# A minibinder for an FCP1 homology domain

Target, an FCP1 homology domain-containing protein from Eubacteriales: MKVIFLDVDGVLNCQKTEAKCRGFIGVDSKKVKLLKKIVDATDAKIVLSSSWKIGWWKYHKEEQDPEGHYLDQKLKREGLRILDKTTDPNCSMRGEGILNWLDEHIVESFVILDDECFDYELCNLMDRLVKTSFYDDDGGLQEHHVEQAINILRGGHKSKWI

Starting binder, 83 residues: SLTQLHRAADLAMKGLRHRASEQKLSDVTDTVIAVMLRDGVIIVTSIIRDGDGKVLFEETKSTGESDDEPVRTVVRIRRIPPN

In silico complex, binder last:
Amino acid sequence: MKVIFLDVDGVLNCQKTEAKCRGFIGVDSKKVKLLKKIVDATDAKIVLSSSWKIGWWKYHKEEQDPEGHYLDQKLKREGLRILDKTTDPNCSMRGEGILNWLDEHIVESFVILDDECFDYELCNLMDRLVKTSFYDDDGGLQEHHVEQAINILRGGHKSKWI
Amino acid sequence: SLTQLHRAADLAMKGLRHRASEQKLSDVTDTVIAVMLRDGVIIVTSIIRDGDGKVLFEETKSTGESDDEPVRTVVRIRRIPPN
Repeated sequence: MKVIFLDVDGVLNCQKTEAKCRGFIGVDSKKVKLLKKIVDATDAKIVLSSSWKIGWWKYHKEEQDPEGHYLDQKLKREGLRILDKTTDPNCSMRGEGILNWLDEHIVESFVILDDECFDYELCNLMDRLVKTSFYDDDGGLQEHHVEQAINILRGGHKSKWI
Repeated sequence: SLTQLHRAADLAMKGLRHRASEQKLSDVTDTVIAVMLRDGVIIVTSIIRDGDGKVLFEETKSTGESDDEPVRTVVRIRRIPPN
């Protein structure tokens, strides 16, 4: 399968986003439509790699926190769903979480959508990263990020194509 | 919720990194983000210090107001390289 490792804050929203979720910035529907373009072009599966994952559950939806339900509903409006989530200590070792998830699944190719670098360099994941910006005027996911993500997902083994 | 606390810390760190970049605070050696839950209100204090321990920036934000004693949860993140 092809996989999108999805951050939320700085990808599906930015500083200009007006939507709210429980006192903090919410999910921007325009950015979800851009994510849909990536999924439609590649049939990629979405794996959550965000602090939004803490209360998100794959199987026991009745145990989800309000942020998890909100995120699911925002994606569902575009026909999207989250397949799974990564696991890392305090959501602070995202590269390690991604590597652990990749070790447990058969993955043809993958891309990381995130506005920050975390431990991606140390994990040798920088060539998989499509880096957005939270503070740009049209921040979060943009059309050129969609094109970059599709290219990465279709290119397969990026280490062969550098 | 625990998700709110972690999102609050992550969003605050984005703000600190942005402020340090815009103000070109290249000698920053420490950042502290303290997240507190006070009667359903999340309070975030963000601090940037230089190599001498001088406070370069301090900001406190909340999701509302609270009359009760806080339930403290502190998240400390050190992400800005030292000079």

The binder's first helix lies across a site made largely of target loops. These offer acidic side chains (Asp9, Asp115, Glu116) and hydrophobic ones (Phe24, Ile25, Phe134, Tyr135), while target helices contribute Ser51, Trp52, Ile54, Glu67 and Arg94. Every structure and every effect on binding described here is computed, not measured.

## The edges of the interface

Binder Arg17, on the first helix, forms a salt bridge with target Glu116. What does Arg17Leu do?

Prediction: The swap is predicted to stabilize the complex, and this mutant becomes the running best. Leu17 has no steady target contact, but binder Arg78 now pairs with Glu116, Arg76 hydrogen-bonds to the target's Asn90 backbone, and Gln4 meets target Phe24. Removing one arginine may make room for another.

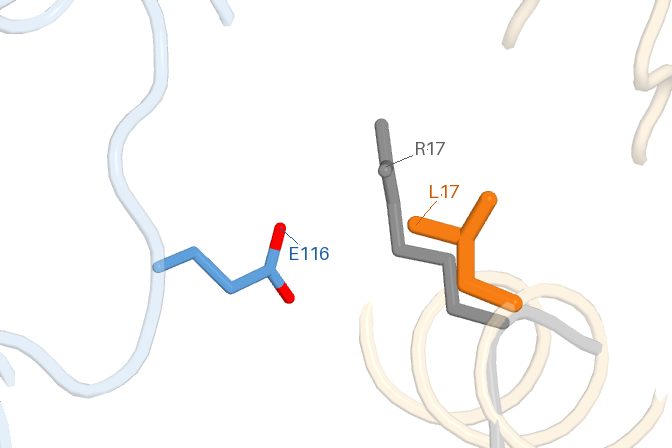
Arg17Leu beside target Glu116, with the old side chain gray, the new one orange and target residues blue. Dashes in these pictures mark polar contacts in a single prediction; only those that persist from model to model count as bonds in the text.

Binder Ser66, in a loop, only grazes target Arg22. How does Ser66Trp fare?

Prediction: The mutant is predicted to destabilize the complex. Despite its size, tryptophan finds no lasting partner, and the contacts say little about the cause.

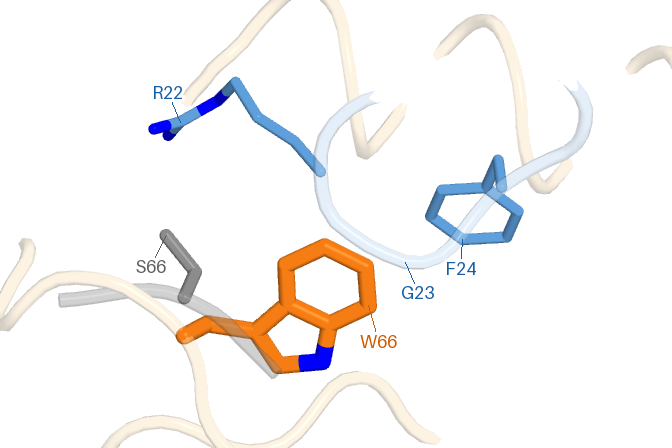
Ser66Trp with target Arg22, Gly23 and Phe24.

Binder Ala12 sits in the first helix without a steady target contact. What follows from Ala12Gly?

Prediction: Computed stability is about unchanged, and alanine stays. Glycine makes no contact either, so the methyl group seems to matter little to the interface.

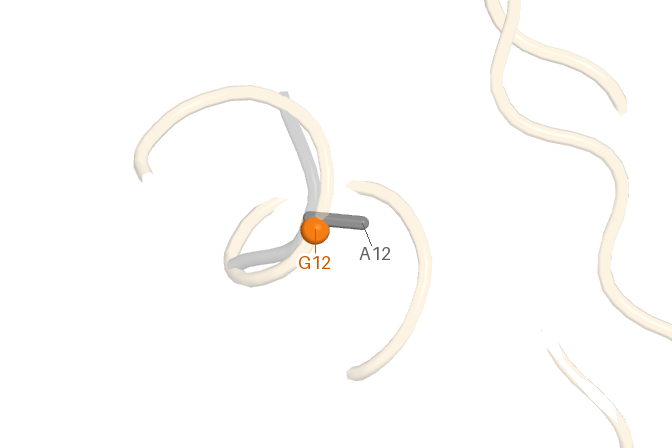
Ala12Gly, with no target residue near enough to draw.

## The helix face around target Asp9

Binder Arg7 forms a salt bridge with target Asp9, hydrogen-bonds to the Ile25 backbone and rests against Trp52. What happens with Arg7Thr?

Prediction: A large destabilization is predicted, and the binder cannot be placed reliably. Short, neutral threonine presumably lacks both the reach and the charge for these interactions.

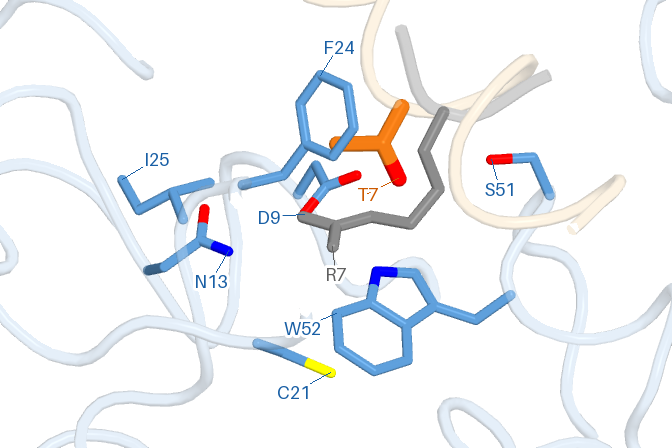
Arg7Thr laid onto the earlier pose, near target Asp9, Ile25 and Trp52.

Binder Ser1, just before the helix, hydrogen-bonds to target Glu67. Within the helix, Asp10 bonds to target Ser51 and pairs with Arg94, while Leu11 lies against target Asp9, Phe24, Ile25 and Phe134. What do Ser1Thr, Asp10Asn and Leu11Ile do together?

Prediction: They are predicted to destabilize the complex. Thr1 keeps its bond and adds packing against Glu67, Asn10 keeps Ser51 but loses the salt bridge, and Ile11 misses Phe24 and Ile25. Binder Gln4 also loses some contact with target Arg22, and Arg76 its bond to Asn90. Lost charge or poorer packing could be responsible, but no single swap can be blamed.

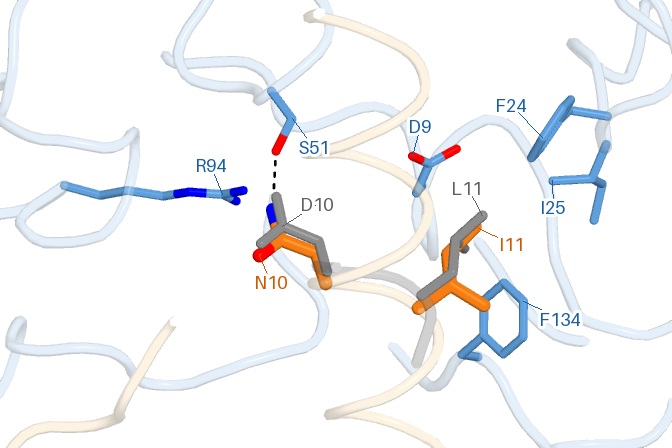
Leu11Ile and Asp10Asn with target Phe24, Ile25, Ser51 and Arg94.

Binder Lys14, further along the helix, forms salt bridges with target Asp115 and Glu116, bonds to the Asp9 backbone and touches Asp9 and Phe134. What is the effect of Lys14Asn?

Prediction: The complex is predicted to be far less stable, with no dependable pose. This acidic pocket probably needs a positive charge on a long side chain, and asparagine is short and neutral.

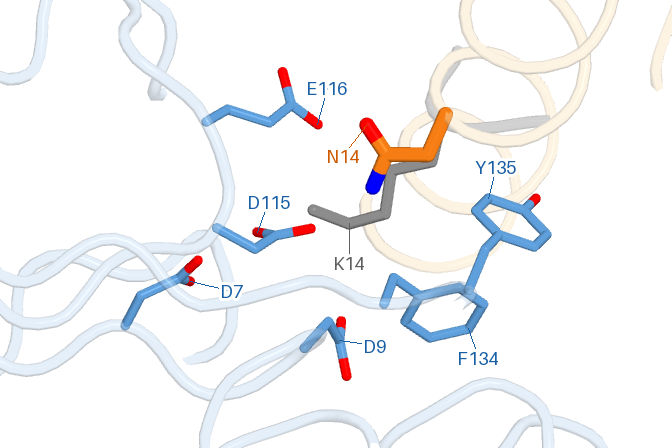
Lys14Asn laid onto the earlier pose, near target Asp9, Asp115 and Glu116.

On the same helix, binder Gln4 contacts target Arg22 and Phe24, Arg7 engages Asp9, Ile25 and Trp52, and Ala8 sits against Phe24. How does a mutant combining Gln4Lys, Arg7Phe and Ala8Gly behave?

Prediction: Strong destabilization is predicted, and no arrangement emerges with confidence. Losing Arg7 could suffice, given the threonine mutant, though these swaps cannot be separated.

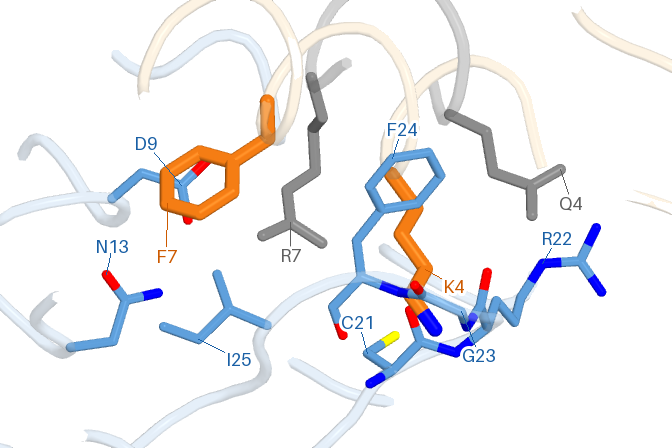
Arg7Phe and Gln4Lys laid onto the earlier pose, near target Asp9, Arg22 and Phe24.

The methyl group of binder Ala8 meets the ring of target Phe24. What does Ala8Ser do alone?

Prediction: It is predicted to destabilize the complex greatly. Serine hardly touches Phe24, binder Leu2 leaves target Ile54, and Gln4 loses its hydrogen bonds to Arg22. In this design, a hydroxyl beside the ring may unsettle the start of the helix.

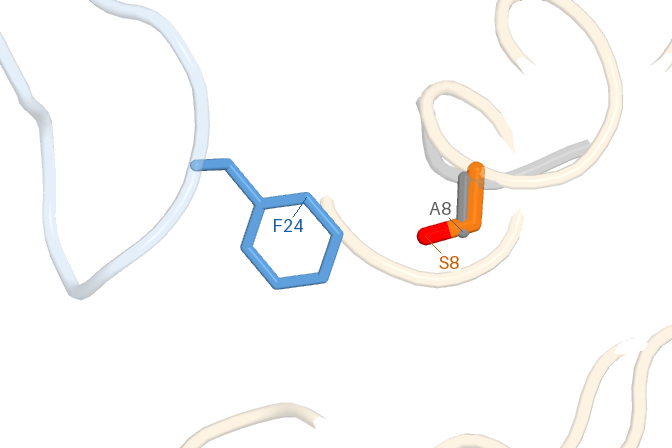
Ala8Ser beside target Phe24.

Binder Arg7 lies against target Trp52 besides bonding to Asp9 and Ile25. What comes of Arg7Leu?

Prediction: Modelled stability falls sharply, and the binder's position becomes uncertain. Leucine can neither pair with Asp9 nor donate a side-chain hydrogen bond, which suggests that hydrophobic bulk is not enough.

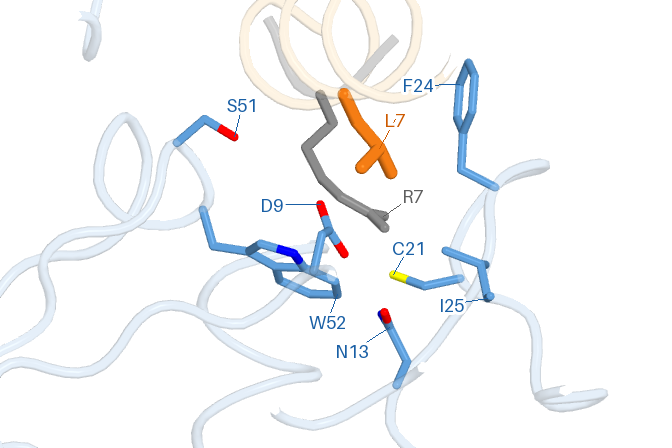
Arg7Leu laid onto the earlier pose, near target Asp9, Ile25 and Trp52.

## The target's Arg22–Ile25 loop and nearby residues

Binder Ser66 lies at the fringe of target Arg22. What does Ser66Glu bring?

Prediction: This swap is predicted to destabilize the complex. No salt bridge or other steady contact forms. Since tryptophan also fares worse, the loop may prefer a small residue, though the contacts do not establish why.

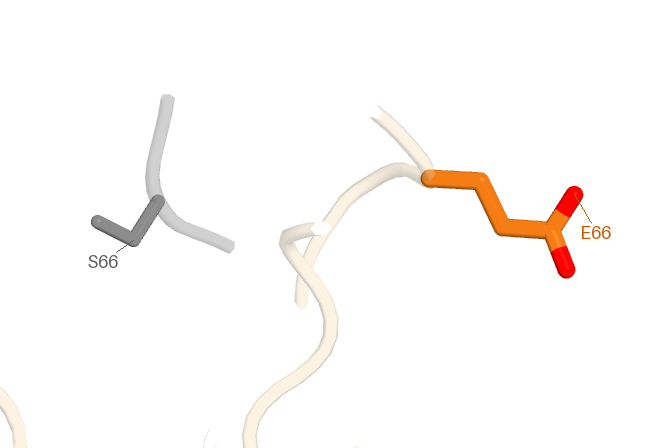
Ser66Glu, with the old binder laid onto the new pose and no target residue near enough to draw.

Binder Leu11 touches target Asp9, Phe24, Ile25 and Phe134, while Leu37 and Val41, on the first and second strands, have no steady target contacts. What results from Leu11Phe, Leu37Asn and Val41Thr?

Prediction: Together they are predicted to stabilize the complex greatly, and all three enter the running best. Phe11 keeps leucine's partners, and Asn37 and Thr41 gain none. Binder Gln4 retains only its bond to the backbone at target Arg22, and Ile42 leaves Phe24. The ring may fill the hydrophobic patch better, or the polar swaps may suit the binder's own fold; the credit belongs to the set.

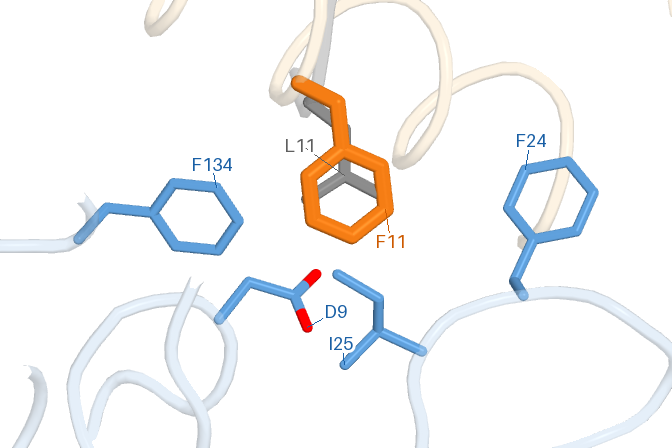
Leu11Phe with target Asp9, Phe24, Ile25 and Phe134.

Binder Phe11 now occupies that patch. How does Phe11Met compare?

Prediction: Little change in stability is predicted, and phenylalanine stays. Met11 touches only Phe24, but binder Asp10 regains a salt bridge with target Arg94, and Thr63 meets Phe24. These gains may offset the lost packing, so a ring does not appear essential.

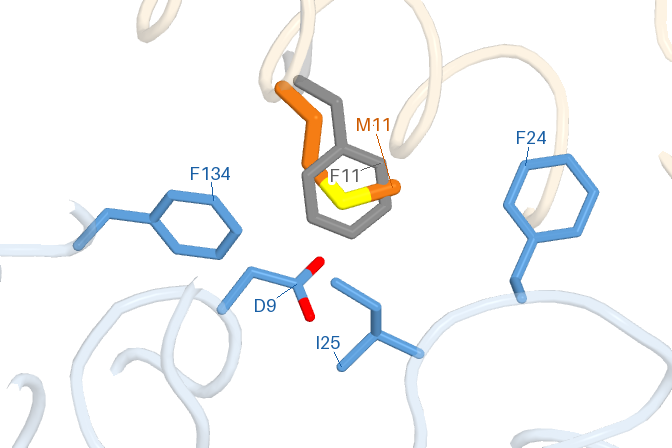
Phe11Met with target Asp9, Phe24, Ile25 and Phe134.

## The helix face from target Phe24 to Glu116

Binder Leu17 just brushes target Glu116. What does Leu17Asn do?

Prediction: The complex is predicted to be about as stable, and leucine is kept. Asparagine has no steady contact, suggesting that the earlier gain comes from removing arginine more than from adding leucine.

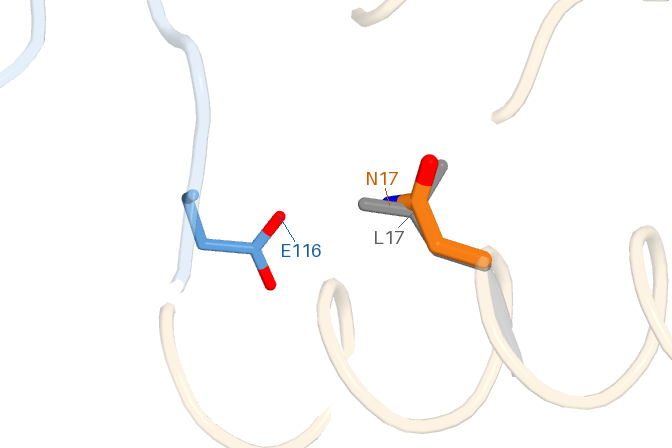
Leu17Asn beside target Glu116.

In the running best, binder Arg7 touches target Phe24 as well as Asp9, Ile25 and Trp52. What about Arg7Glu?

Prediction: Severe destabilization is predicted, without a trustworthy pose. Like threonine and leucine, glutamate removes the positive charge, and it probably also repels Asp9.

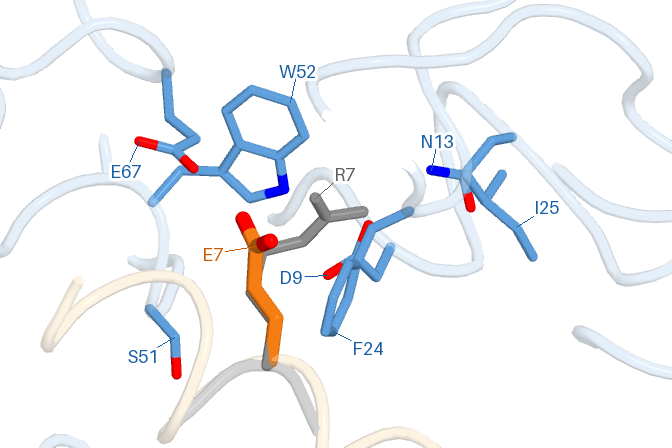
Arg7Glu laid onto the earlier pose, near target Asp9, Ile25 and Trp52.

Binder Ala8 still rests on target Phe24. How does Ala8Ser fare in the present running best?

Prediction: This time the computed effect is roughly neutral, and alanine remains. Serine again barely reaches Phe24, but no contacts are lost elsewhere. The three swaps adopted since may steady the helix, so tolerance here seems to depend on the surrounding design.

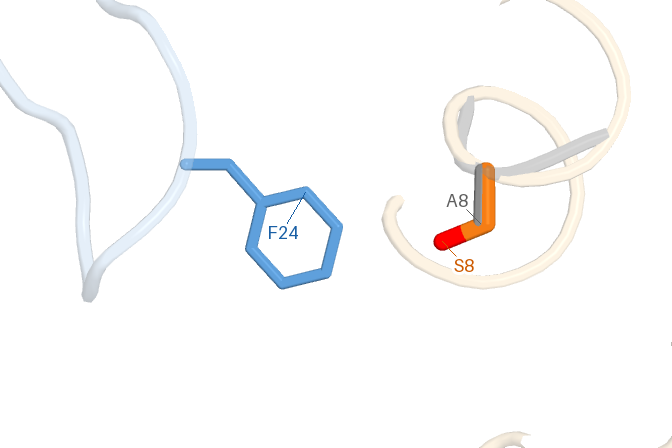
Ala8Ser next to target Phe24.

Binder Lys14 still contacts target Asp9, Asp115, Glu116 and Phe134. What is the result of Lys14Ser?

Prediction: The swap is predicted to destabilize the complex heavily, leaving no reliable placement. As with asparagine, a short neutral side chain likely leaves the acidic pocket unsatisfied.

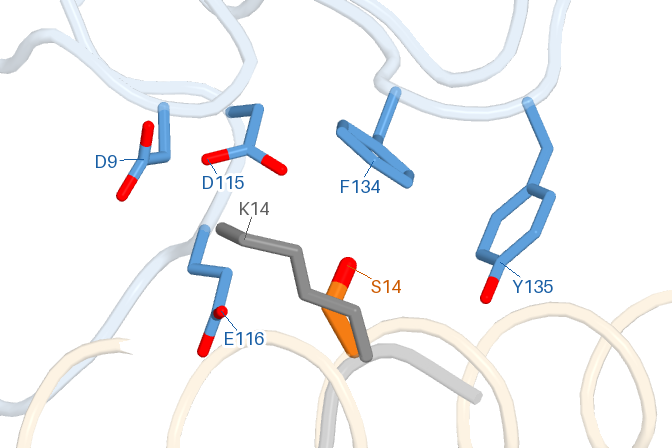
Lys14Ser laid onto the earlier pose, near target Asp9, Asp115 and Glu116.

## What this target wants

The best design overall carries Arg17Leu, Leu11Phe, Leu37Asn and Val41Thr. It has a confidently modelled interface and is predicted to form a far more stable complex than the starting binder.

Its sequence: SLTQLHRAADFAMKGLLHRASEQKLSDVTDTVIAVMNRDGTIIVTSIIRDGDGKVLFEETKSTGESDDEPVRTVVRIRRIPPN

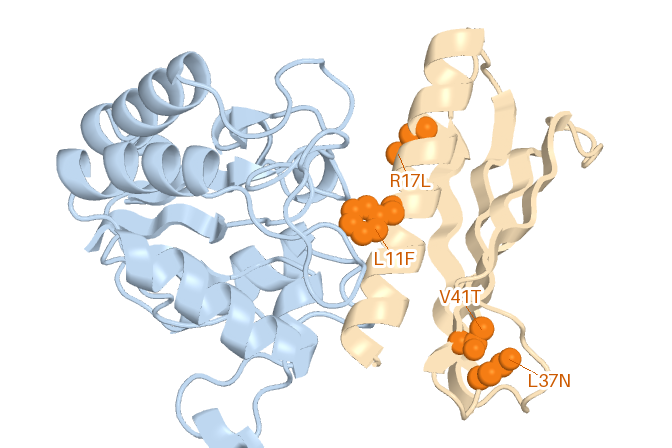
The final complex, with the target pale blue, the binder pale orange and side chains that differ from the start as orange spheres.

The predictions favor a helix presenting two long, positive side chains: binder Arg7 for target Asp9 and the Ile25 backbone, and Lys14 for target Asp115 and Glu116. Between them, they favor phenylalanine or methionine at binder position 11, tested alongside Asn37 and Thr41, and alanine at position 8 as the safer partner for target Phe24. Supporting contacts, not tested individually, include binder Leu2 and His6 on target Ile54, Asp10 on Ser51, His18 on Tyr135, and Arg78 on Glu116.

At binder position 17, the predictions prefer a neutral residue to arginine, despite arginine's salt bridge. They argue against tryptophan or glutamate at position 66 and, most strongly, against giving up the positive charge at position 7 or 14.